Biochemist: The target is a bacterial protein containing a nucleotidyltransferase domain, and the binder is a 93-residue minibinder.

Target sequence: MSELGTQLEHRLREALVGGPSLRLAILFGSAAAGTLRASSDVDLAIVPVDPDLPLKDELALQARLEQIVGRTVDLVRLDHASTLLRWQVASKGRVLLAEPATERVRFLAQAASDYGDFAPALEQASRRFARRLARPDASSRPKGPGTTP

Starting binder: MKPLFRMFDMVKDWFSKEDAEDVEEFLILMDVAIRKLKKGRLTKKQIEQLKEMMYSMLKKIEKMNKKYKDNDNVLFFLDVLEEFIYHMLRKAN

Computed backbone of the complex, before any changes:
Amino acid sequence: MSELGTQLEHRLREALVGGPSLRLAILFGSAAAGTLRASSDVDLAIVPVDPDLPLKDELALQARLEQIVGRTVDLVRLDHASTLLRWQVASKGRVLLAEPATERVRFLAQAASDYGDFAPALEQASRRFARRLARPDASSRPKGPGTTP
Amino acid sequence: MKPLFRMFDMVKDWFSKEDAEDVEEFLILMDVAIRKLKKGRLTKKQIEQLKEMMYSMLKKIEKMNKKYKDNDNVLFFLDVLEEFIYHMLRKAN
């Protein structure tokens, strides 16, 4: 898996060079976690240099990535994504491209800050839901970033 | 989109190289766009850009209908593609 993951990352980086200019490209989901199955989509988040990137160019990038990796790619605009998704990508993703290099740190800091503003209410709602499910069934959701308060 | 790709494969050799490339690109991009729509990945602005792509292809189909007027198989495919585009445009409203 690590050798196949490294080959996947290399192919993705090569494909991104031929596409629109990006500030960030971050592999996330099962591919980043090393749990990619044969039927799994490859999840890739991007922030283009031009926030008004024409749709045609975004669609073409996704199609090119799919051709190169030989499976479906779920290409996500990180600059259009929810606070929760941005944090999940920031905390568990594998950065493939950051230009300038400081974009990685800026993204992580902003995603953590934005998520922190929501986290208390979401943690309380999550705990209430988990307690409700735990008594008849054992099921719970992962915690947010960092340690428990 | 699989049936459209299969139909195109049956007739593509009758298109000029340029026209075949335009149609194939459109089908590839529409396949991606439909999957993004199903997952809620497109903004309102991007949906308008998708409509523009569809209108542009309709104009190309109009020219192709004249260019390929003597090839019934190409014309049949173009009719199916045109109806697909109108269907998609109606759903976008």

Where is the site?

Structural biologist: It spans a target helix carrying L55, K56, E58, L59, Q62 and E66, a strand around D74, and nearby loops. The binder faces it with helices 2 and 3 and the loop between them. All structures and outcomes here are computed, with no experimental confirmation.

Biochemist: In the first trial, is L29Y+K36H+K45R+Q46P on the binder likely to strengthen binding?

Structural biologist: No, it probably weakens it greatly, and no reliable pose emerges. In the baseline, our best design so far, L29 rests against target K56, L59 and A60. Binder K36 forms a salt bridge with target E58 and hydrogen bonds with Q62 and the L75 backbone, which the shorter histidine may not reach. Binder K45 pairs with target D52, and binder Q46 hydrogen-bonds to E58. Proline could also distort helix 3, but the blame can't be apportioned.

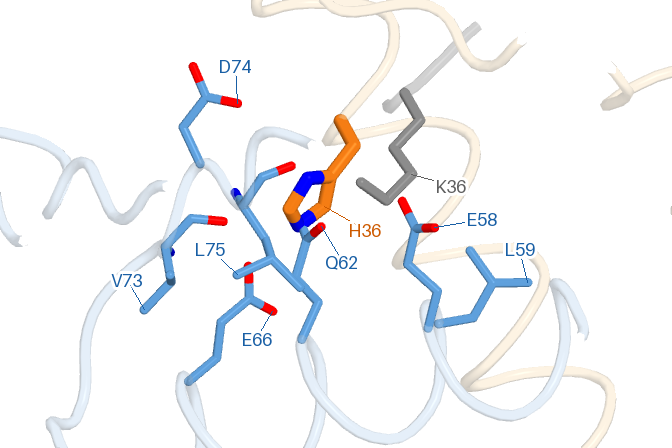
K36H overlaid on the earlier pose near target E58, Q62 and L75, with the old side chain gray, the new one orange and target residues blue. Dashes in these pictures mark polar contacts in a single prediction; a bond that most other predictions lack is treated as absent in the text.

Biochemist: Is it correct to say that K39M outperforms the baseline?

Structural biologist: No, it is predicted to underperform. Binder K39 forms salt bridges with target D41 and D74, whereas methionine merely touches D74. This acidic patch seems to want a positive charge.

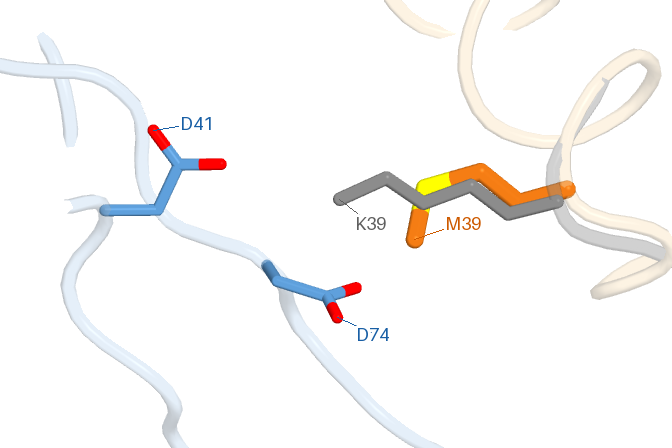
K39M beside target D41 and D74.

Biochemist: Does R41P do anything to binding?

Structural biologist: Yes, predicted binding falls sharply, leaving the pose uncertain. Binder R41 reaches from the loop to pair with target D74 and lie against V76. Proline removes the charge and the reach, and may also reshape the loop.

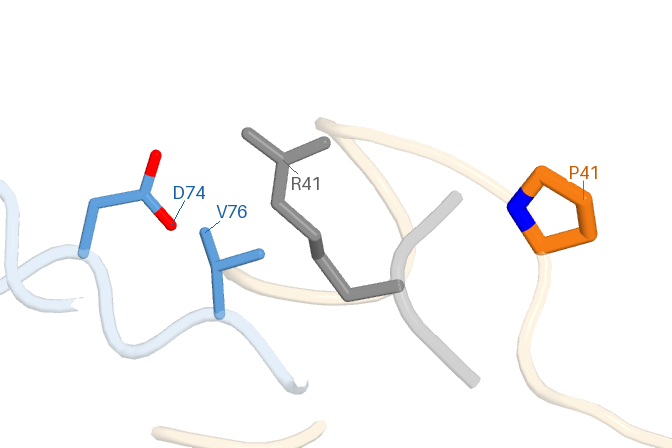
R41P overlaid on the earlier pose near target D74 and V76.

Biochemist: Is E25H+I28E+K36A+Q46H likely to strengthen binding?

Structural biologist: No, it probably weakens it severely, with no dependable pose. Binder E25 normally pairs with target K56, and binder I28 just grazes target A63. Alanine cannot make K36's polar contacts, and histidine may miss Q46's bond to target E58. Any of these could contribute.

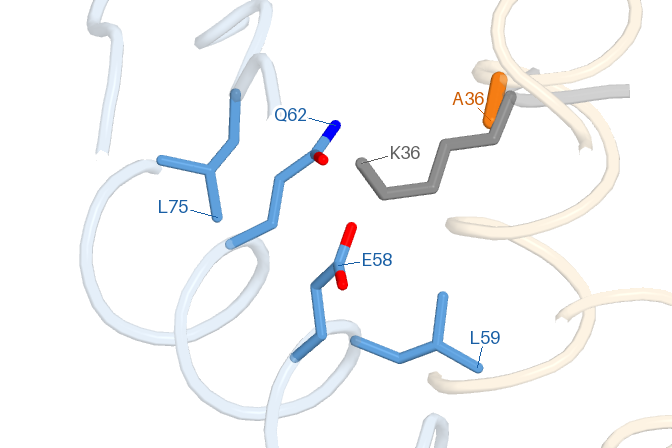
K36A overlaid on the earlier pose near target E58, L59, Q62 and L75.

Biochemist: Does L29Q outperform the baseline?

Structural biologist: No, the prediction is worse. Glutamine keeps leucine's contact with target L59 but loses K56 and A60, and binder E25's salt bridge to K56 goes too. A polar amide probably suits this largely greasy surface poorly.

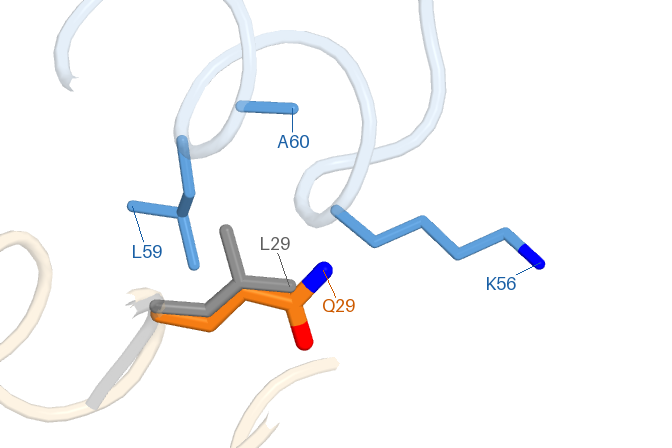
L29Q beside target K56, L59 and A60.

Biochemist: Does M57Q affect binding at all?

Structural biologist: Yes, it is predicted to weaken it. Neither side chain at this helix 3 position holds a contact with the target, so the interface offers no explanation. Methionine may support the binder's own packing.

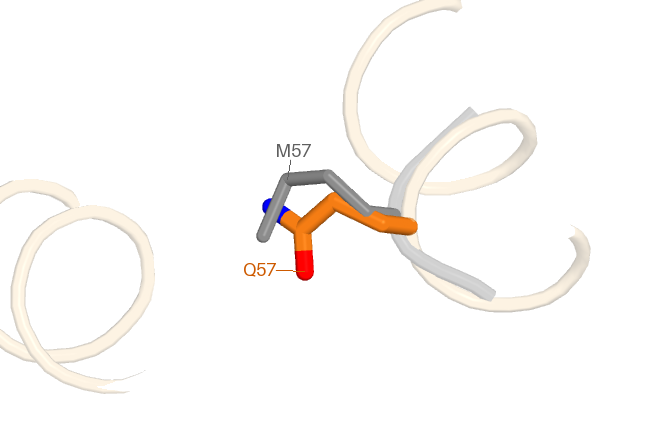
M57Q, with no target residue close enough to draw.

Biochemist: Is E25R+L29I+R35E+Q49R likely to strengthen binding?

Structural biologist: No, it probably weakens it greatly, and the pose becomes unreliable. Binder E25 and R35 pair with target K56 and E66 respectively, so both reversals would bring like charges together. Isoleucine reshapes the hydrophobic contact at 29, and arginine replaces binder Q49, which hydrogen-bonds to the target L55 backbone. Repulsion is plausible, but no substitution is isolated.

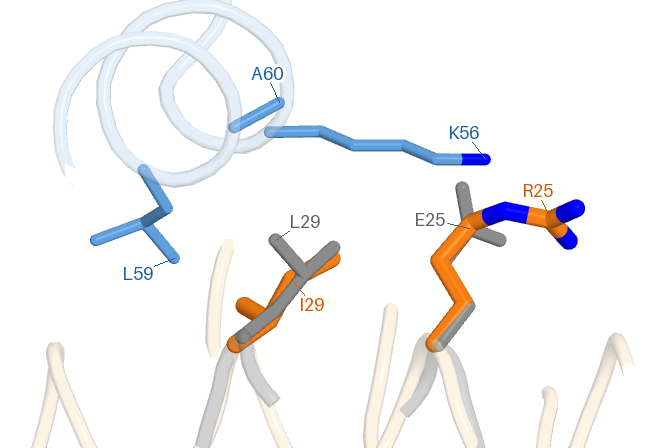
L29I and E25R overlaid on the earlier pose near target K56, L59 and A60.

Biochemist: Is it correct that W14Q outperforms the baseline?

Structural biologist: Correct, it is predicted to, and it becomes the baseline. Position 14, in helix 1, has no lasting target contact before or after. Replacing a bulky aromatic with a polar residue might favor the binder's fold, but that is conjecture.

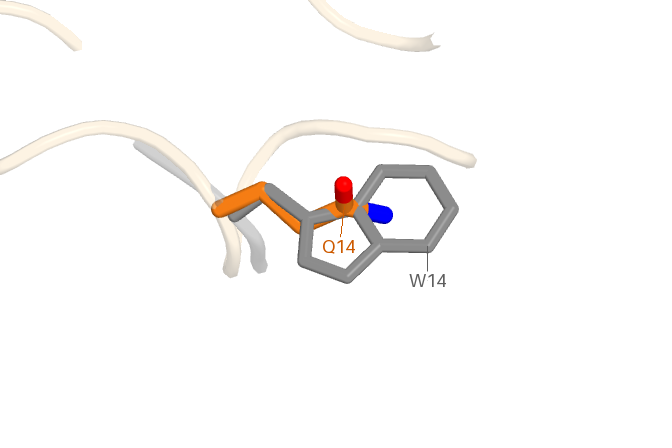
W14Q, with no target residue close enough to draw.

Biochemist: Does F15L do anything to binding?

Structural biologist: Yes, it strengthens predicted binding, so it joins W14Q in the baseline. Neither residue at this loop position engages the target steadily, and binder M53 even loses its contact with target K56. The contacts don't account for the gain.

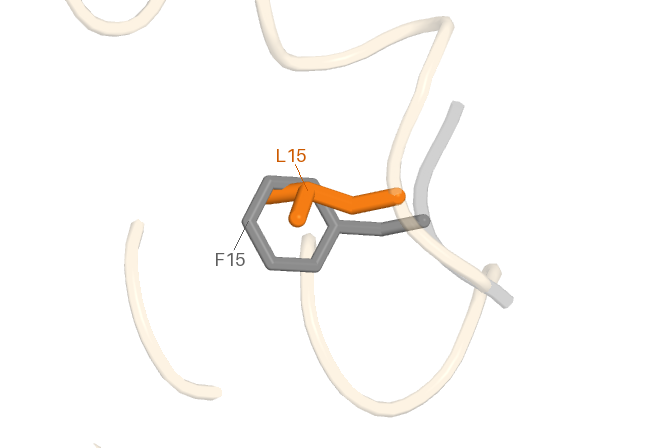
F15L, with no target residue close enough to draw.

Biochemist: Is Q49E likely to strengthen binding?

Structural biologist: No, it's probably neutral, and it isn't kept. Like glutamine, the similarly shaped glutamate sits against target L55 and hydrogen-bonds to its backbone.

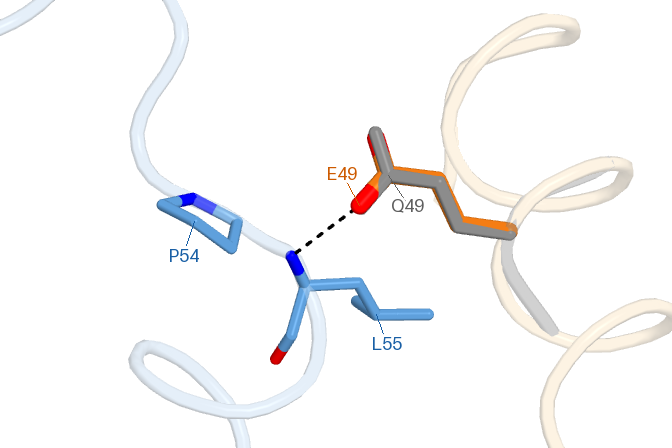
Q49E beside target P54 and L55.

Biochemist: Does K69E outperform the baseline?

Structural biologist: No, predicted performance is on par, so the baseline stands. This binder loop position makes no steady target contact with either charge.

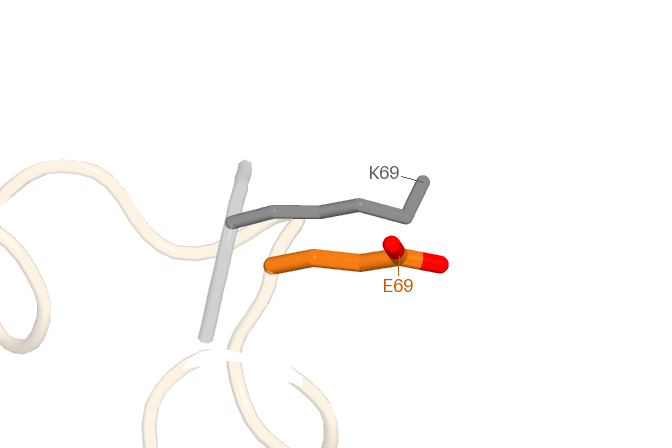
K69E, with no target residue close enough to draw.

Biochemist: Does K39F change binding at all?

Structural biologist: Yes, it is expected to weaken it. In this baseline, binder K39 lies against target D74 and forms a salt bridge with it, while phenylalanine holds no contact. As with methionine, hydrophobic bulk seems a poor replacement for charge.

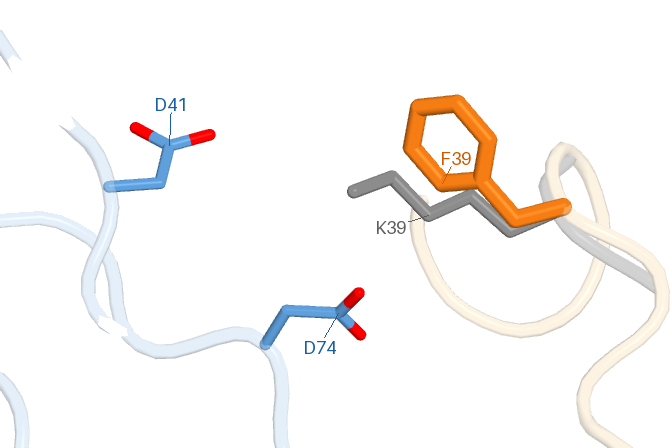
K39F beside target D41 and D74.

Biochemist: Is K60R likely to strengthen binding?

Structural biologist: No, it's probably neutral, and lysine stays. The swap preserves the charge at a helix 3 position where neither residue settles against the target.

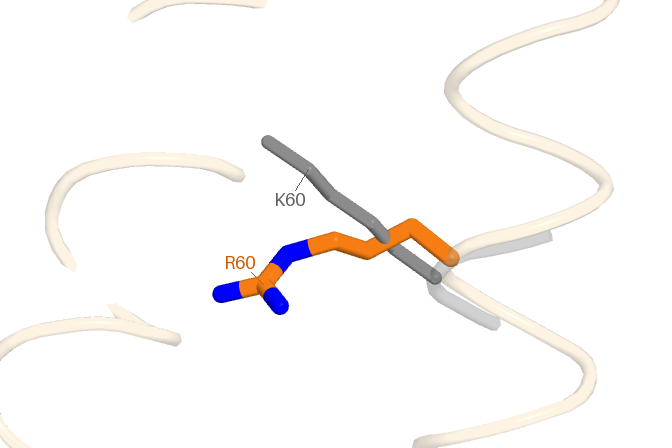
K60R, with no target residue close enough to draw.

Biochemist: Is it correct that S16D+M54N+K69E+L75Q outperforms the baseline?

Structural biologist: Correct, according to the prediction, and all four are carried forward. None contacts the target steadily before or after, though binder M53 regains its contact with target K56. The substitutions make two binder loops more acidic and helices 3 and 4 more polar, which may act through the fold. K69E alone looks neutral, and the others aren't tried separately, so the credit belongs to the set.

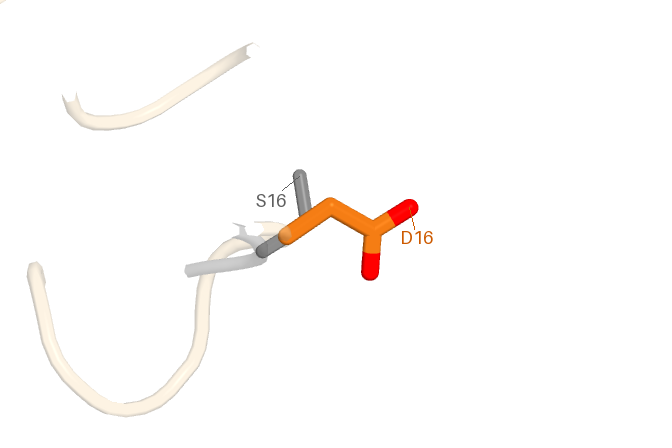
S16D, with no target residue close enough to draw.

Biochemist: Does R41Q+L42I+Q46M+Q49K do anything to binding?

Structural biologist: Yes, predicted binding is far weaker, with no trustworthy pose. Glutamine cannot reproduce binder R41's salt bridge to target D74, nor methionine binder Q46's hydrogen bond to target E58. Binder L42 only brushes target L55, while binder Q49 bonds to its backbone. Losing the arginine fits the R41P result, but the other substitutions may matter too.

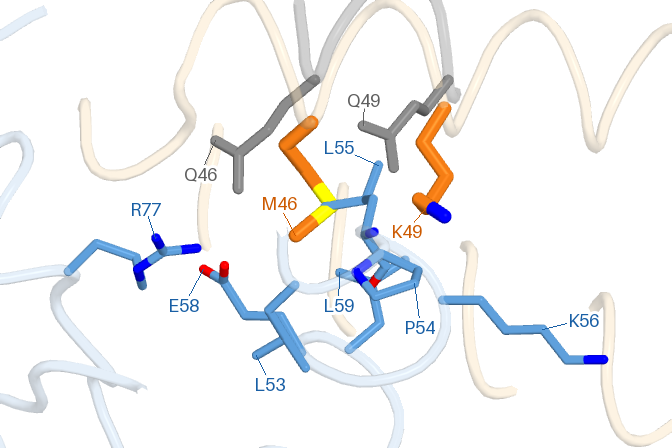
Q46M and Q49K overlaid on the earlier pose near target L55, K56, E58 and L59.

Biochemist: Is Q49E likely to strengthen binding on the updated baseline?

Structural biologist: No, it's probably neutral here too, and glutamine stays. Both residues touch target L55 and bond to its backbone, so the added charge seems to matter little.

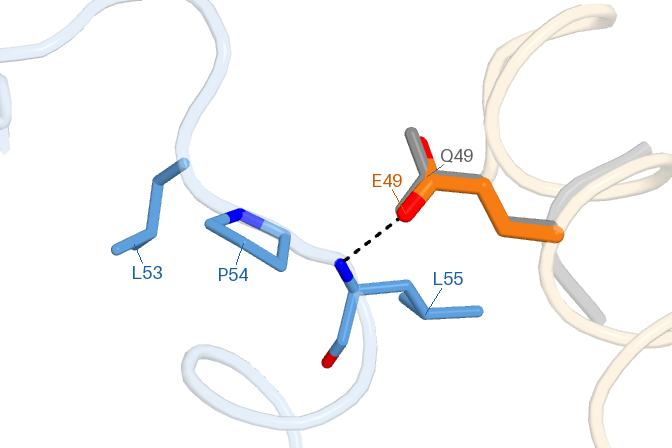
Q49E beside target L53, P54 and L55.

Biochemist: Does K66E outperform the baseline?

Structural biologist: No, it is predicted to be about equal and isn't kept. Binder position 66, in helix 3, has no lasting target contact with either charge.

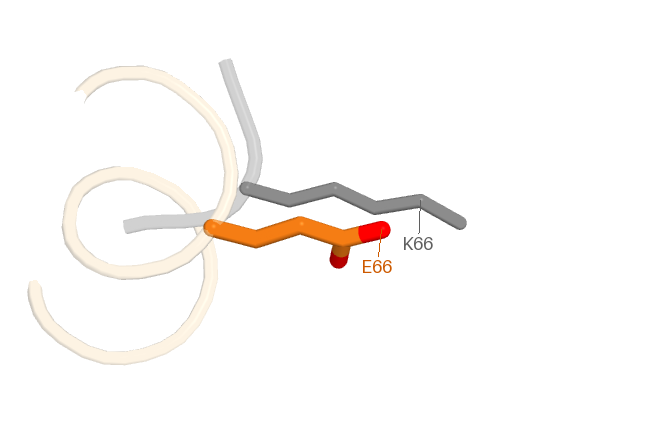
K66E, with no target residue close enough to draw.

Biochemist: Which design is best overall?

Structural biologist: The one carrying W14Q+F15L+S16D+M54N+K69E+L75Q. It is predicted to bind far better than the start, with a confidently modelled interface that has the same contacts.

Final binder: MKPLFRMFDMVKDQLDKEDAEDVEEFLILMDVAIRKLKKGRLTKKQIEQLKEMNYSMLKKIEKMNKKYEDNDNVQFFLDVLEEFIYHMLRKAN

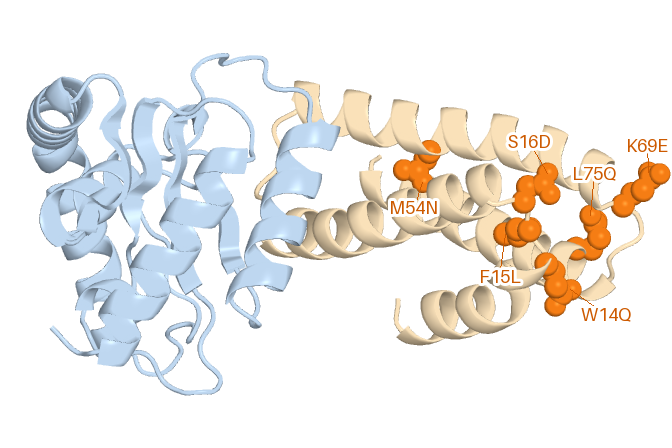
The final complex, with the target pale blue, the binder pale orange and side chains that differ from the start as orange spheres.

Biochemist: What does this target want from a binder?

Structural biologist: The predictions favor a hydrophobic center ringed by complementary charges. Binder L29, V32, A33 and M53 cover target L59, and binder L50 rests on target L55. Positive side chains at binder 35, 36, 39, 41 and 45 meet the target's acids, while binder E25 pairs with target K56. Binder Q46 bonds to target E58, and binder position 49 accepts glutamine or glutamate.

Single substitutions give the clearest evidence, arguing against glutamine at binder 29 or 57, hydrophobic residues at 39 and proline at 41. Reversing interface charges or replacing K36 or Q46 also looks risky, though only tried in combinations. The predicted gains all come from outside the contact surface, mostly through more polar residues, so the favored approach is to preserve that surface and refine the scaffold around it.